The target is an RNA polymerase sigma-70 factor (ECF subfamily) from Lachnospiraceae.

Target sequence: MQEFQKLYEKYNQYLYNFMLKLTNSNADLADELTQETFYQVYLSLPKYRGDSSVLTWICAIAKNVCRRYYKKNPATAEFEQIESAFMKDGEVTSMEERAEQKEIFSHAVQEIMGLKEKYRDVLIYRLFFDMSFHEIAEVMGIKENSAKVIYHRGKNMIRERMEGYGDEG

Starting binder sequence: MIKSLLKFLIEILIELLEKLKKNGGSSGSIDSIIEILKMARSEIDTMSVSELFKIIKEAIEAIKKNK

Predicted starting complex, target first:
């Protein structure tokens, strides 16, 4: 179990900062999601037969924790983060404008969450977690160029889905 | 995080509008919206979230109108 303590010390700050970005600087929620991630790491560590992809394993757990949170807390929570940014800038946004912004944001998030796992995951890492393609590649155990290709294909899939968006009104 | 998603949408909308222009012939309003989207993409760090959403909404409406 000294292995767990070393993993916690090495990755705690990275995962916490990651969760802060995800939760729009909601420190209590970021701390909660980080602790849940390390709890799952702790439970799973005895079954893990160590290789150079420990970071990939921890990040996969963190991704699943975040994905469950987003499924239970839909784009409304994400939109509250947008609203906080408006208040911070001192801008006044009408109720009608907020509803339109929420619709656009929620639709984009729903389309991303509906993609096949590898495309969804690369888009989540890139767009919500602000990871570089190098970091994404390391987490997923793939080449950096492969992460870029998957991102581009994921974007094209979203583009094709958005091409029909206007018909729905 | 939010501006990363908005930039992603802007890039998609540019591609969709350029495709409409190629397939359906050009419109001056489509060209103007493409230029505004490209400006928003390059200046995204200095633009407000509200401005970005307005530009995105305009682009979506243009796509609906020219289908």
């Amino acid at each position: 179990m000294q292995e767990f303590q070393k993993l916690y010390e090495k990755y705690n700050q990275y995962l916490y900062n990651f969760m802060l970005k995800l939760t729009n600087s909601n420190a209590d929620l970021a701390d909660e999601l980080t602790q849940e991630t390390f709890y799952q790491v702790y439970l799973s560590l005895p079954k893990y037969r160590g290789d150079s992809s420990v970071l990939t394993w921890i990040c996969a757990i963190a991704k699943n924790v975040c994905r469950r949170y987003y499924k239970k807390n839909p784009a409304t929570a994400e939109f509250e983060q947008i609203e906080s940014a408006f208040m911070k800038d001192g801008e006044v946004t009408s109720m009608e404008e907020r509803a339109e912004q929420k619709e656009i944001f929620s639709h984009a998030v729903q389309e991303i969450m509906g993609l096949k796992e590898k495309y969804r995951d690369v888009l989540i890492y890139r767009l919500f977690f602000d990871m570089s393609f190098h970091e994404i590649a390391e987490v997923m155990g793939i080449k950096e160029n492969s992460a870029k290709v998957i991102y581009h294909r994921g974007k094209n899939m979203i583009r094709e889905r958005m091409e029909g968006y206007g018909d729905e009104g | 995080m939010i501006k990363s998603l908005l930039k992603f949408l802007i890039e998609i909308l540019i591609e969709l509008l350029e495709k409409l222009k190629k397939n359906g012939g050009s419109s001056g309003s489509i060209d103007s919206i493409i230029e505004i989207l490209k400006m928003a993409r390059s200046e995204i760090d200095t633009m407000s979230v509200s401005e970005l959403f307005k530009i995105i909404k305009e682009a979506i409406e243009a796509i609906k109108k020219n289908k």

All structures and outcomes here come from computation, and none was measured by experiment.

Q: What happens with phenylalanine in place of Leu5, in the binder's first helix?

A: Computed binding stays about the same. Leu5 rests against the target's Phe105 and Ala108, and the larger ring also reaches Val109 and Phe128. Binder Met1 picks up target Lys21, but binder Leu9 loses Ala108, so the gains may be offset. The starting design remains the best design so far.

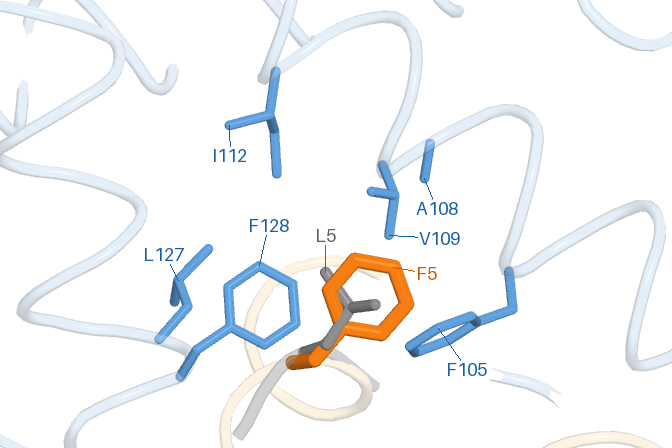
Phenylalanine (orange) in place of Leu5 (gray), with target residues in blue, including Phe105, Ala108, Val109 and Phe128. Here and below, any dashes link polar atoms that lie close in one sampled model; only those that persist from model to model count as bonds in the text.

Q: How does the binder fare with aspartate in place of Met1, tryptophan in place of Glu15, aspartate in place of Leu9 and leucine in place of Lys54?

A: Predicted affinity decreases sharply, and the binder cannot be placed reliably. Leu9 had lain against the target's Ala108 and Met162, a greasy spot likely to resist a charge. The edits also remove side chains that met the target's Phe128 and Arg159, so no single cause can be assigned. All are dropped.

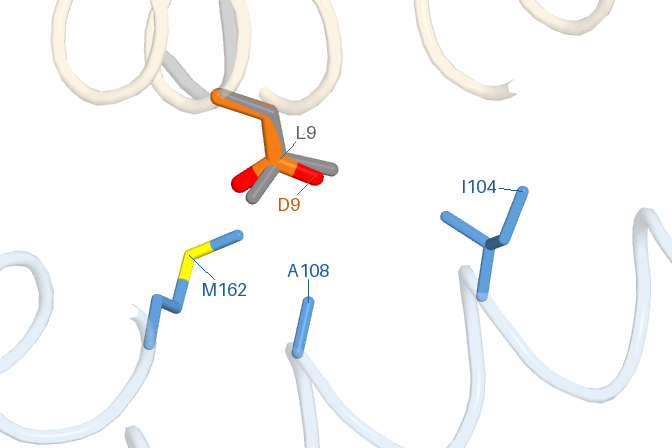
Aspartate in place of Leu9, overlaid on the earlier pose, near target Ile104, Ala108 and Met162.

Q: What does leucine in place of Ile60, in the third helix, do?

A: Computed binding goes up. Both side chains touch the target's Ile104 and Tyr165. Elsewhere, binder Lys67 settles against target Glu163, while binder Ile12 loses Met162 and Lys19 loses its salt bridge to Glu163. These contacts do not explain the gain, though leucine's shape or greater preference for helices may help. This becomes the best design so far.

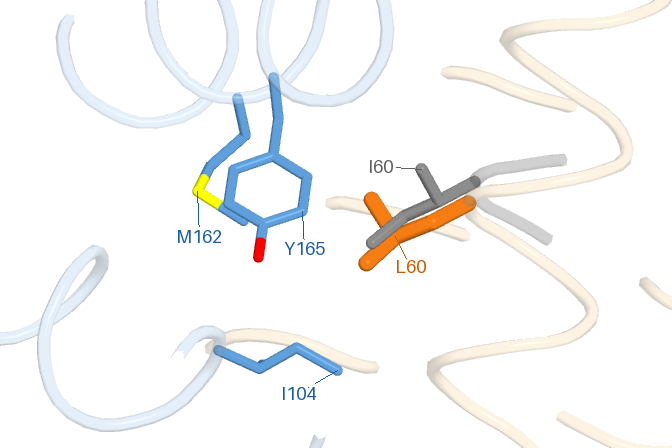
Leucine in place of Ile60, beside target Ile104, Met162 and Tyr165.

Q: What follows from aspartate in place of Ser50, also in the third helix?

A: The edit is predicted to be harmful. Ser50 sits against the target's Glu91, whereas aspartate hydrogen-bonds to Gln101 instead. Repulsion between the two acidic side chains may be the reason. The binder's Ile12 and Lys19 regain their lost contacts, but serine stays.

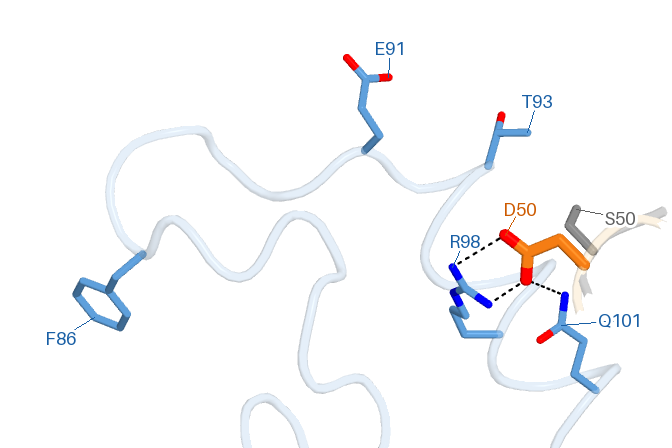
Aspartate in place of Ser50, with target Phe86, Glu91 and Gln101.

Q: What about phenylalanine in place of Ser4, threonine in place of Phe53, methionine in place of Lys57 and methionine in place of Leu60?

A: Computed binding goes down steeply, leaving no dependable model of the complex. Phe53 had covered the target's Gln101, Ile104 and Phe105, and Lys57 had formed a salt bridge with Glu100. Losing both ring and charge could undermine the third helix's hold, though the edits are not tested separately. None is kept.

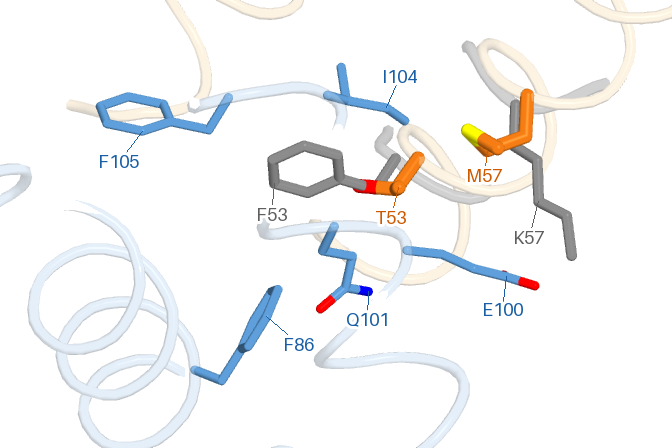
Threonine in place of Phe53 and methionine in place of Lys57, near target Glu100, Gln101, Ile104 and Phe105.

Q: How does tyrosine in place of Glu11, in the first helix, turn out?

A: Predicted affinity decreases greatly, and the binder's position becomes uncertain. Glu11 forms a salt bridge with the target's Lys155, which neutral, bulky tyrosine cannot reproduce. That suggests the charge pair matters, and glutamate is retained.

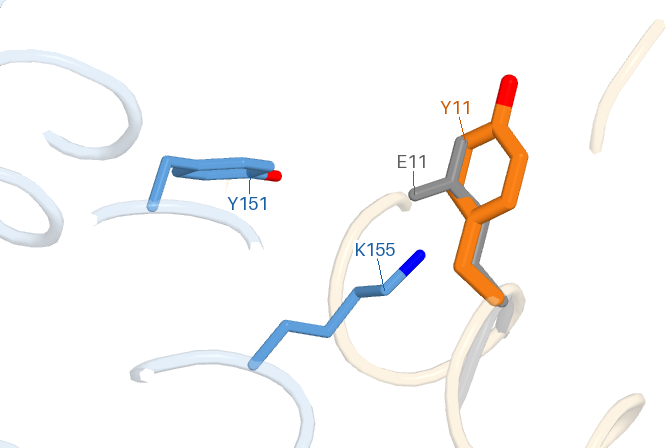
Tyrosine in place of Glu11, next to target Tyr151 and Lys155.

Q: What comes of tyrosine in place of Met1, phenylalanine in place of Leu9, phenylalanine in place of Leu60 and tyrosine in place of Lys67?

A: The set is predicted to be very harmful, with no trustworthy bound arrangement. Rings may crowd the spaces Leu9 and Leu60 fill beside the target's Met162 and Tyr165, and tyrosine cannot replace Lys67's salt bridge to target Asp167. The trial cannot separate these possibilities, and the set is discarded.

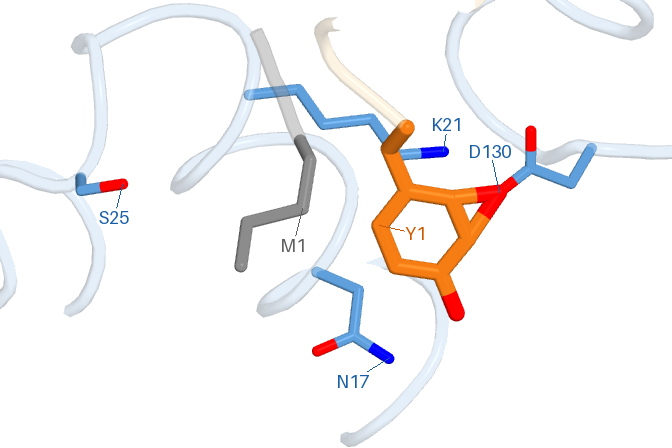
Tyrosine in place of Met1, among target Asn17, Lys21, Ser25 and Asp130.

Q: What is the effect of arginine in place of Glu11, glutamine in place of Glu51, serine in place of Phe53 and histidine in place of Lys67?

A: Computed binding goes far down, and how the chains meet is unclear. Arginine puts a positive charge where Glu11 paired with the target's Lys155, serine removes Phe53's broad nonpolar surface, and mostly neutral histidine is a poor partner for target Asp167. Glu51 had no consistent target partner. Several edits could contribute, and none is carried forward.

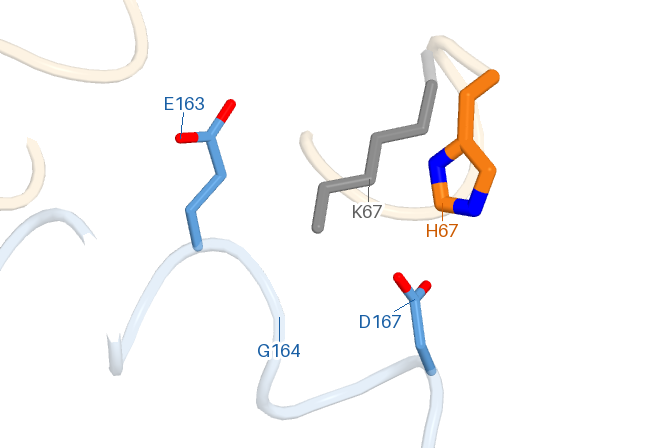
Histidine in place of Lys67, overlaid on the earlier pose, with target Glu163, Gly164 and Asp167.

Q: What happens with isoleucine in place of Glu15, in the first helix?

A: Predicted affinity decreases, and the new placement is uncertain. Glu15 forms a salt bridge with the target's Arg159. Isoleucine offers that charge no partner, which probably accounts for the loss. Glu15 stays.

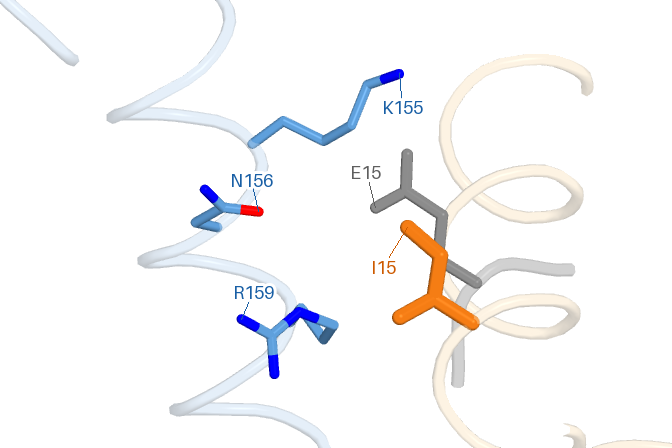
Isoleucine in place of Glu15, near target Lys155, Asn156 and Arg159.

Q: How does the binder respond to asparagine in place of Phe53, in the third helix?

A: Computed binding goes down by a wide margin, and no reliable complex emerges. A small polar amide is unlikely to cover the target's Gln101, Ile104 and Phe105 as the ring does. This fits the earlier sets containing threonine or serine here, and phenylalanine is kept.

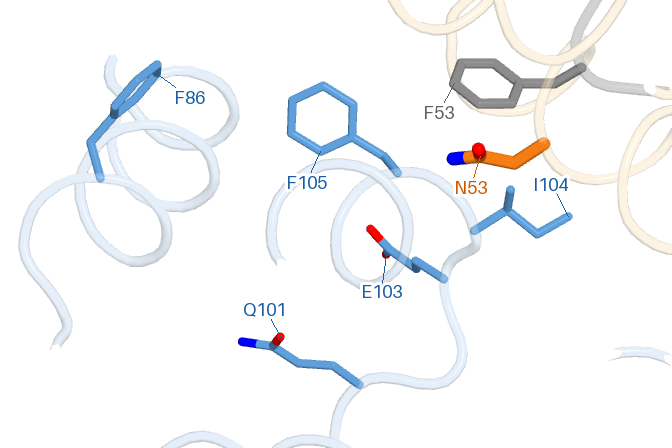
Asparagine in place of Phe53, with target Phe86, Gln101, Ile104 and Phe105.

Q: What does serine in place of Asp31, in the second helix, do?

A: It is predicted to be harmless, with no clear benefit. Neither residue makes lasting contact with the target, which probably explains the indifference. Binder Lys19 regains its salt bridge, while Ser50 and Lys67 lose some packing against the target's Glu91 and Glu163, respectively. The best design so far is unchanged.

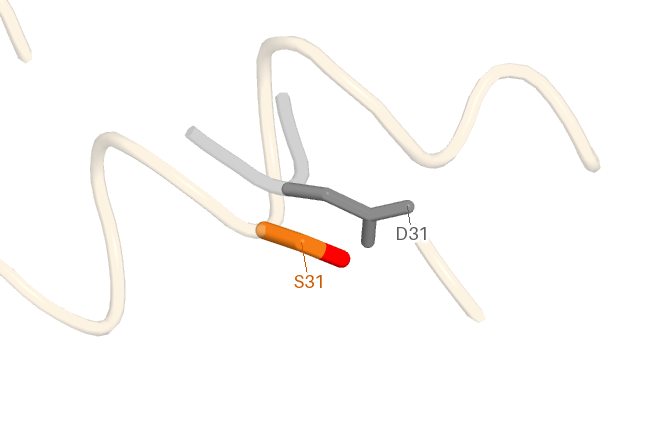
Serine in place of Asp31, with no target residue close enough to draw.

Q: What about glycine in place of Met1, at the binder's N-terminus?

A: Predicted affinity increases. In the best design so far, Met1 only grazes the target's Lys21. Gly1 uses its backbone to hydrogen-bond with target Asp130 and the backbones of Leu127 and Phe128, so shedding the side chain seems to let the terminus tuck in. The binder's Leu5, Ile12 and Glu15 also gain packing against the target's Phe128, Met162 and Arg159, respectively, while Lys67 loses some against Glu163. Glycine is carried forward.

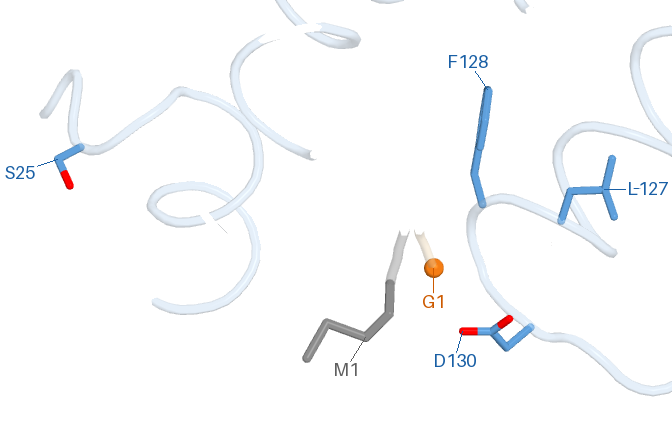
Glycine in place of Met1, beside target Leu127, Phe128 and Asp130.

Q: What follows from threonine in place of Ser4, phenylalanine in place of Leu5, asparagine in place of Gly25 and phenylalanine in place of Ile63?

A: Together they are predicted to be helpful. Thr4 preserves serine's contact with target Leu127 and hydrogen bond to Asp130. Phe5 keeps the target's Phe105 and Phe128 and adds Ala108 and Val109. Phe63 reaches target Glu163, where isoleucine had no regular partner, and loop position 25 stays off the interface. Added packing may explain the gain, but no edit can take the credit, and Phe5 alone made little difference earlier. All four join the best design so far.

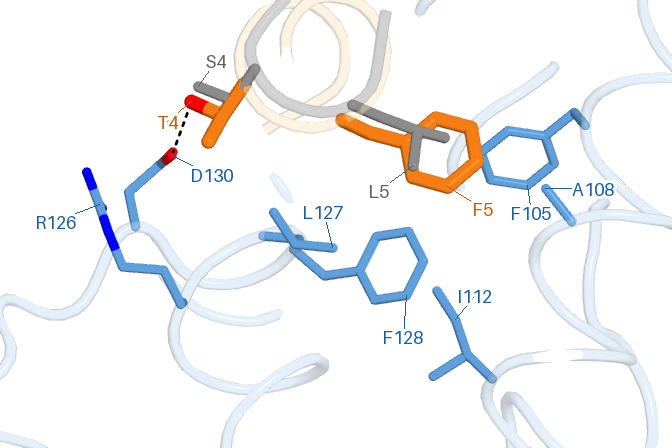
Phenylalanine in place of Leu5 and threonine in place of Ser4, with target Phe105, Ala108, Leu127, Phe128 and Asp130.

Q: How does the binder fare with alanine in place of Leu9, alanine in place of Glu11, arginine in place of Lys19 and leucine in place of Lys64?

A: Predicted affinity decreases drastically, with no credible docking. The alanines remove the side chain lying against the target's Ala108 and Met162 and the charge paired with Lys155. Lys19 had paired with target Glu163, as arginine still might, and Lys64 had touched Gly166. The alanines are plausible but unproven causes, and the set is dropped.

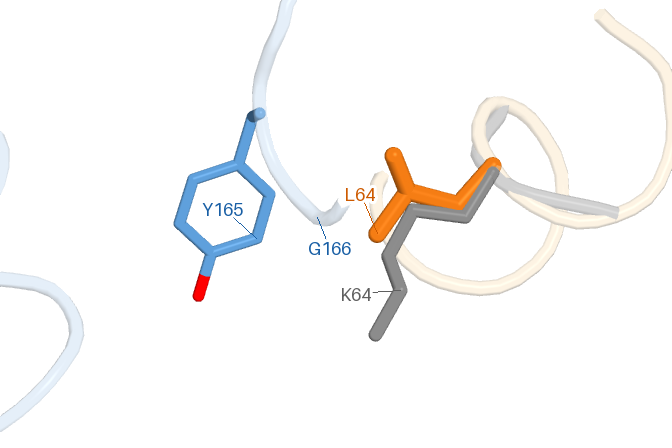
Leucine in place of Lys64, overlaid on the earlier pose, near target Tyr165 and Gly166.

Q: What comes of valine in place of Ile2, at the start of the first helix?

A: Computed binding holds roughly steady. Valine keeps the target's Ile82 and trades Phe105 for Phe86. Binder Ser50 gains a backbone hydrogen bond with target Glu91, while binder Phe53 loses Ile82. The exchanges appear to balance, and isoleucine stays.

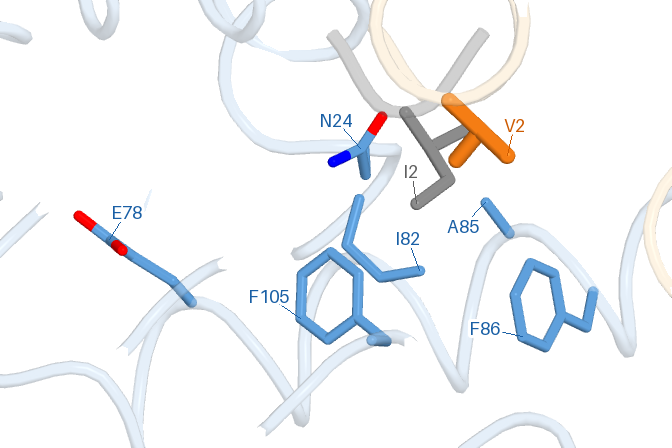
Valine in place of Ile2, with target Ile82, Phe86 and Phe105.

Q: What is the effect of methionine in place of Phe8, in the first helix?

A: Computed binding goes down. Phe8 nestles among the target's Leu123, Leu127, Tyr151, Lys155 and Ile158, of which methionine retains only Leu127 and Lys155. Binder Phe53 and Lys57 also lose the target's Ile82 and Ile104, respectively. The slimmer side chain probably underfills this pocket, and Phe8 is kept.

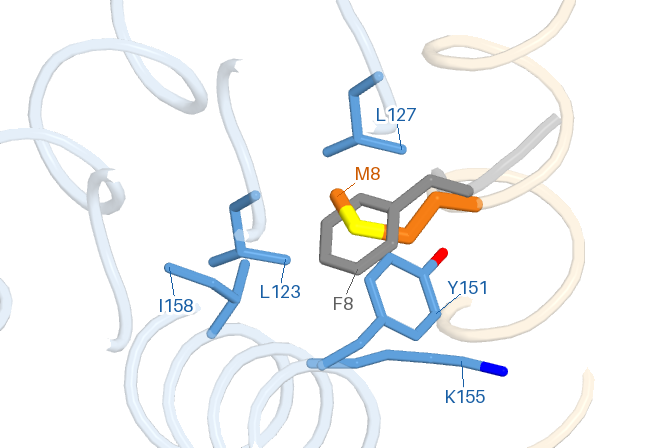
Methionine in place of Phe8, among target Leu123, Leu127, Tyr151, Lys155 and Ile158.

The best design overall carries Gly1, Thr4, Phe5, Asn25, Leu60 and Phe63. It is predicted to bind far better than the starting design, with a confidently modelled interface.

Final binder sequence: GIKTFLKFLIEILIELLEKLKKNGNSSGSIDSIIEILKMARSEIDTMSVSELFKIIKEALEAFKKNK

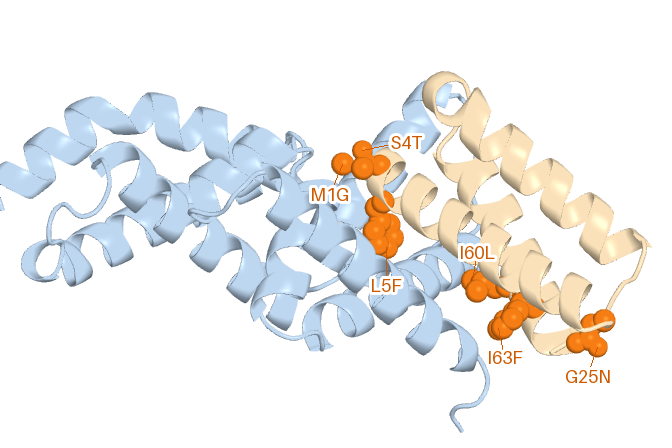
The final complex, with the target pale blue, the binder pale orange and side chains that differ from the start as orange spheres.

The predictions favor a binder that holds this target through nonpolar side chains on its first and third helices. They prefer aromatic rings at binder position 8, in the pocket between the target's Leu123, Leu127 and Tyr151, and at position 53, over Ile104. Leucine suits position 60, against the target's Ile104 and Tyr165. Binder positions 2, 5, 9, 12 and 16 complete the nonpolar face, with some freedom of size at 2 and 5.

Around that face, the predictions favor glutamates at binder positions 11 and 15, opposite the target's Lys155 and Arg159. The binder's Lys19, Lys57 and Lys67 pair with the target's Glu163, Glu100 and Asp167, though none is tested alone. Glycine at position 1 is favored, apparently for the backbone hydrogen bonds it allows. The edits to avoid, by these predictions, are those that give up either aromatic ring, remove either glutamate's charge, or put an acidic side chain at position 50 beside the target's Glu91.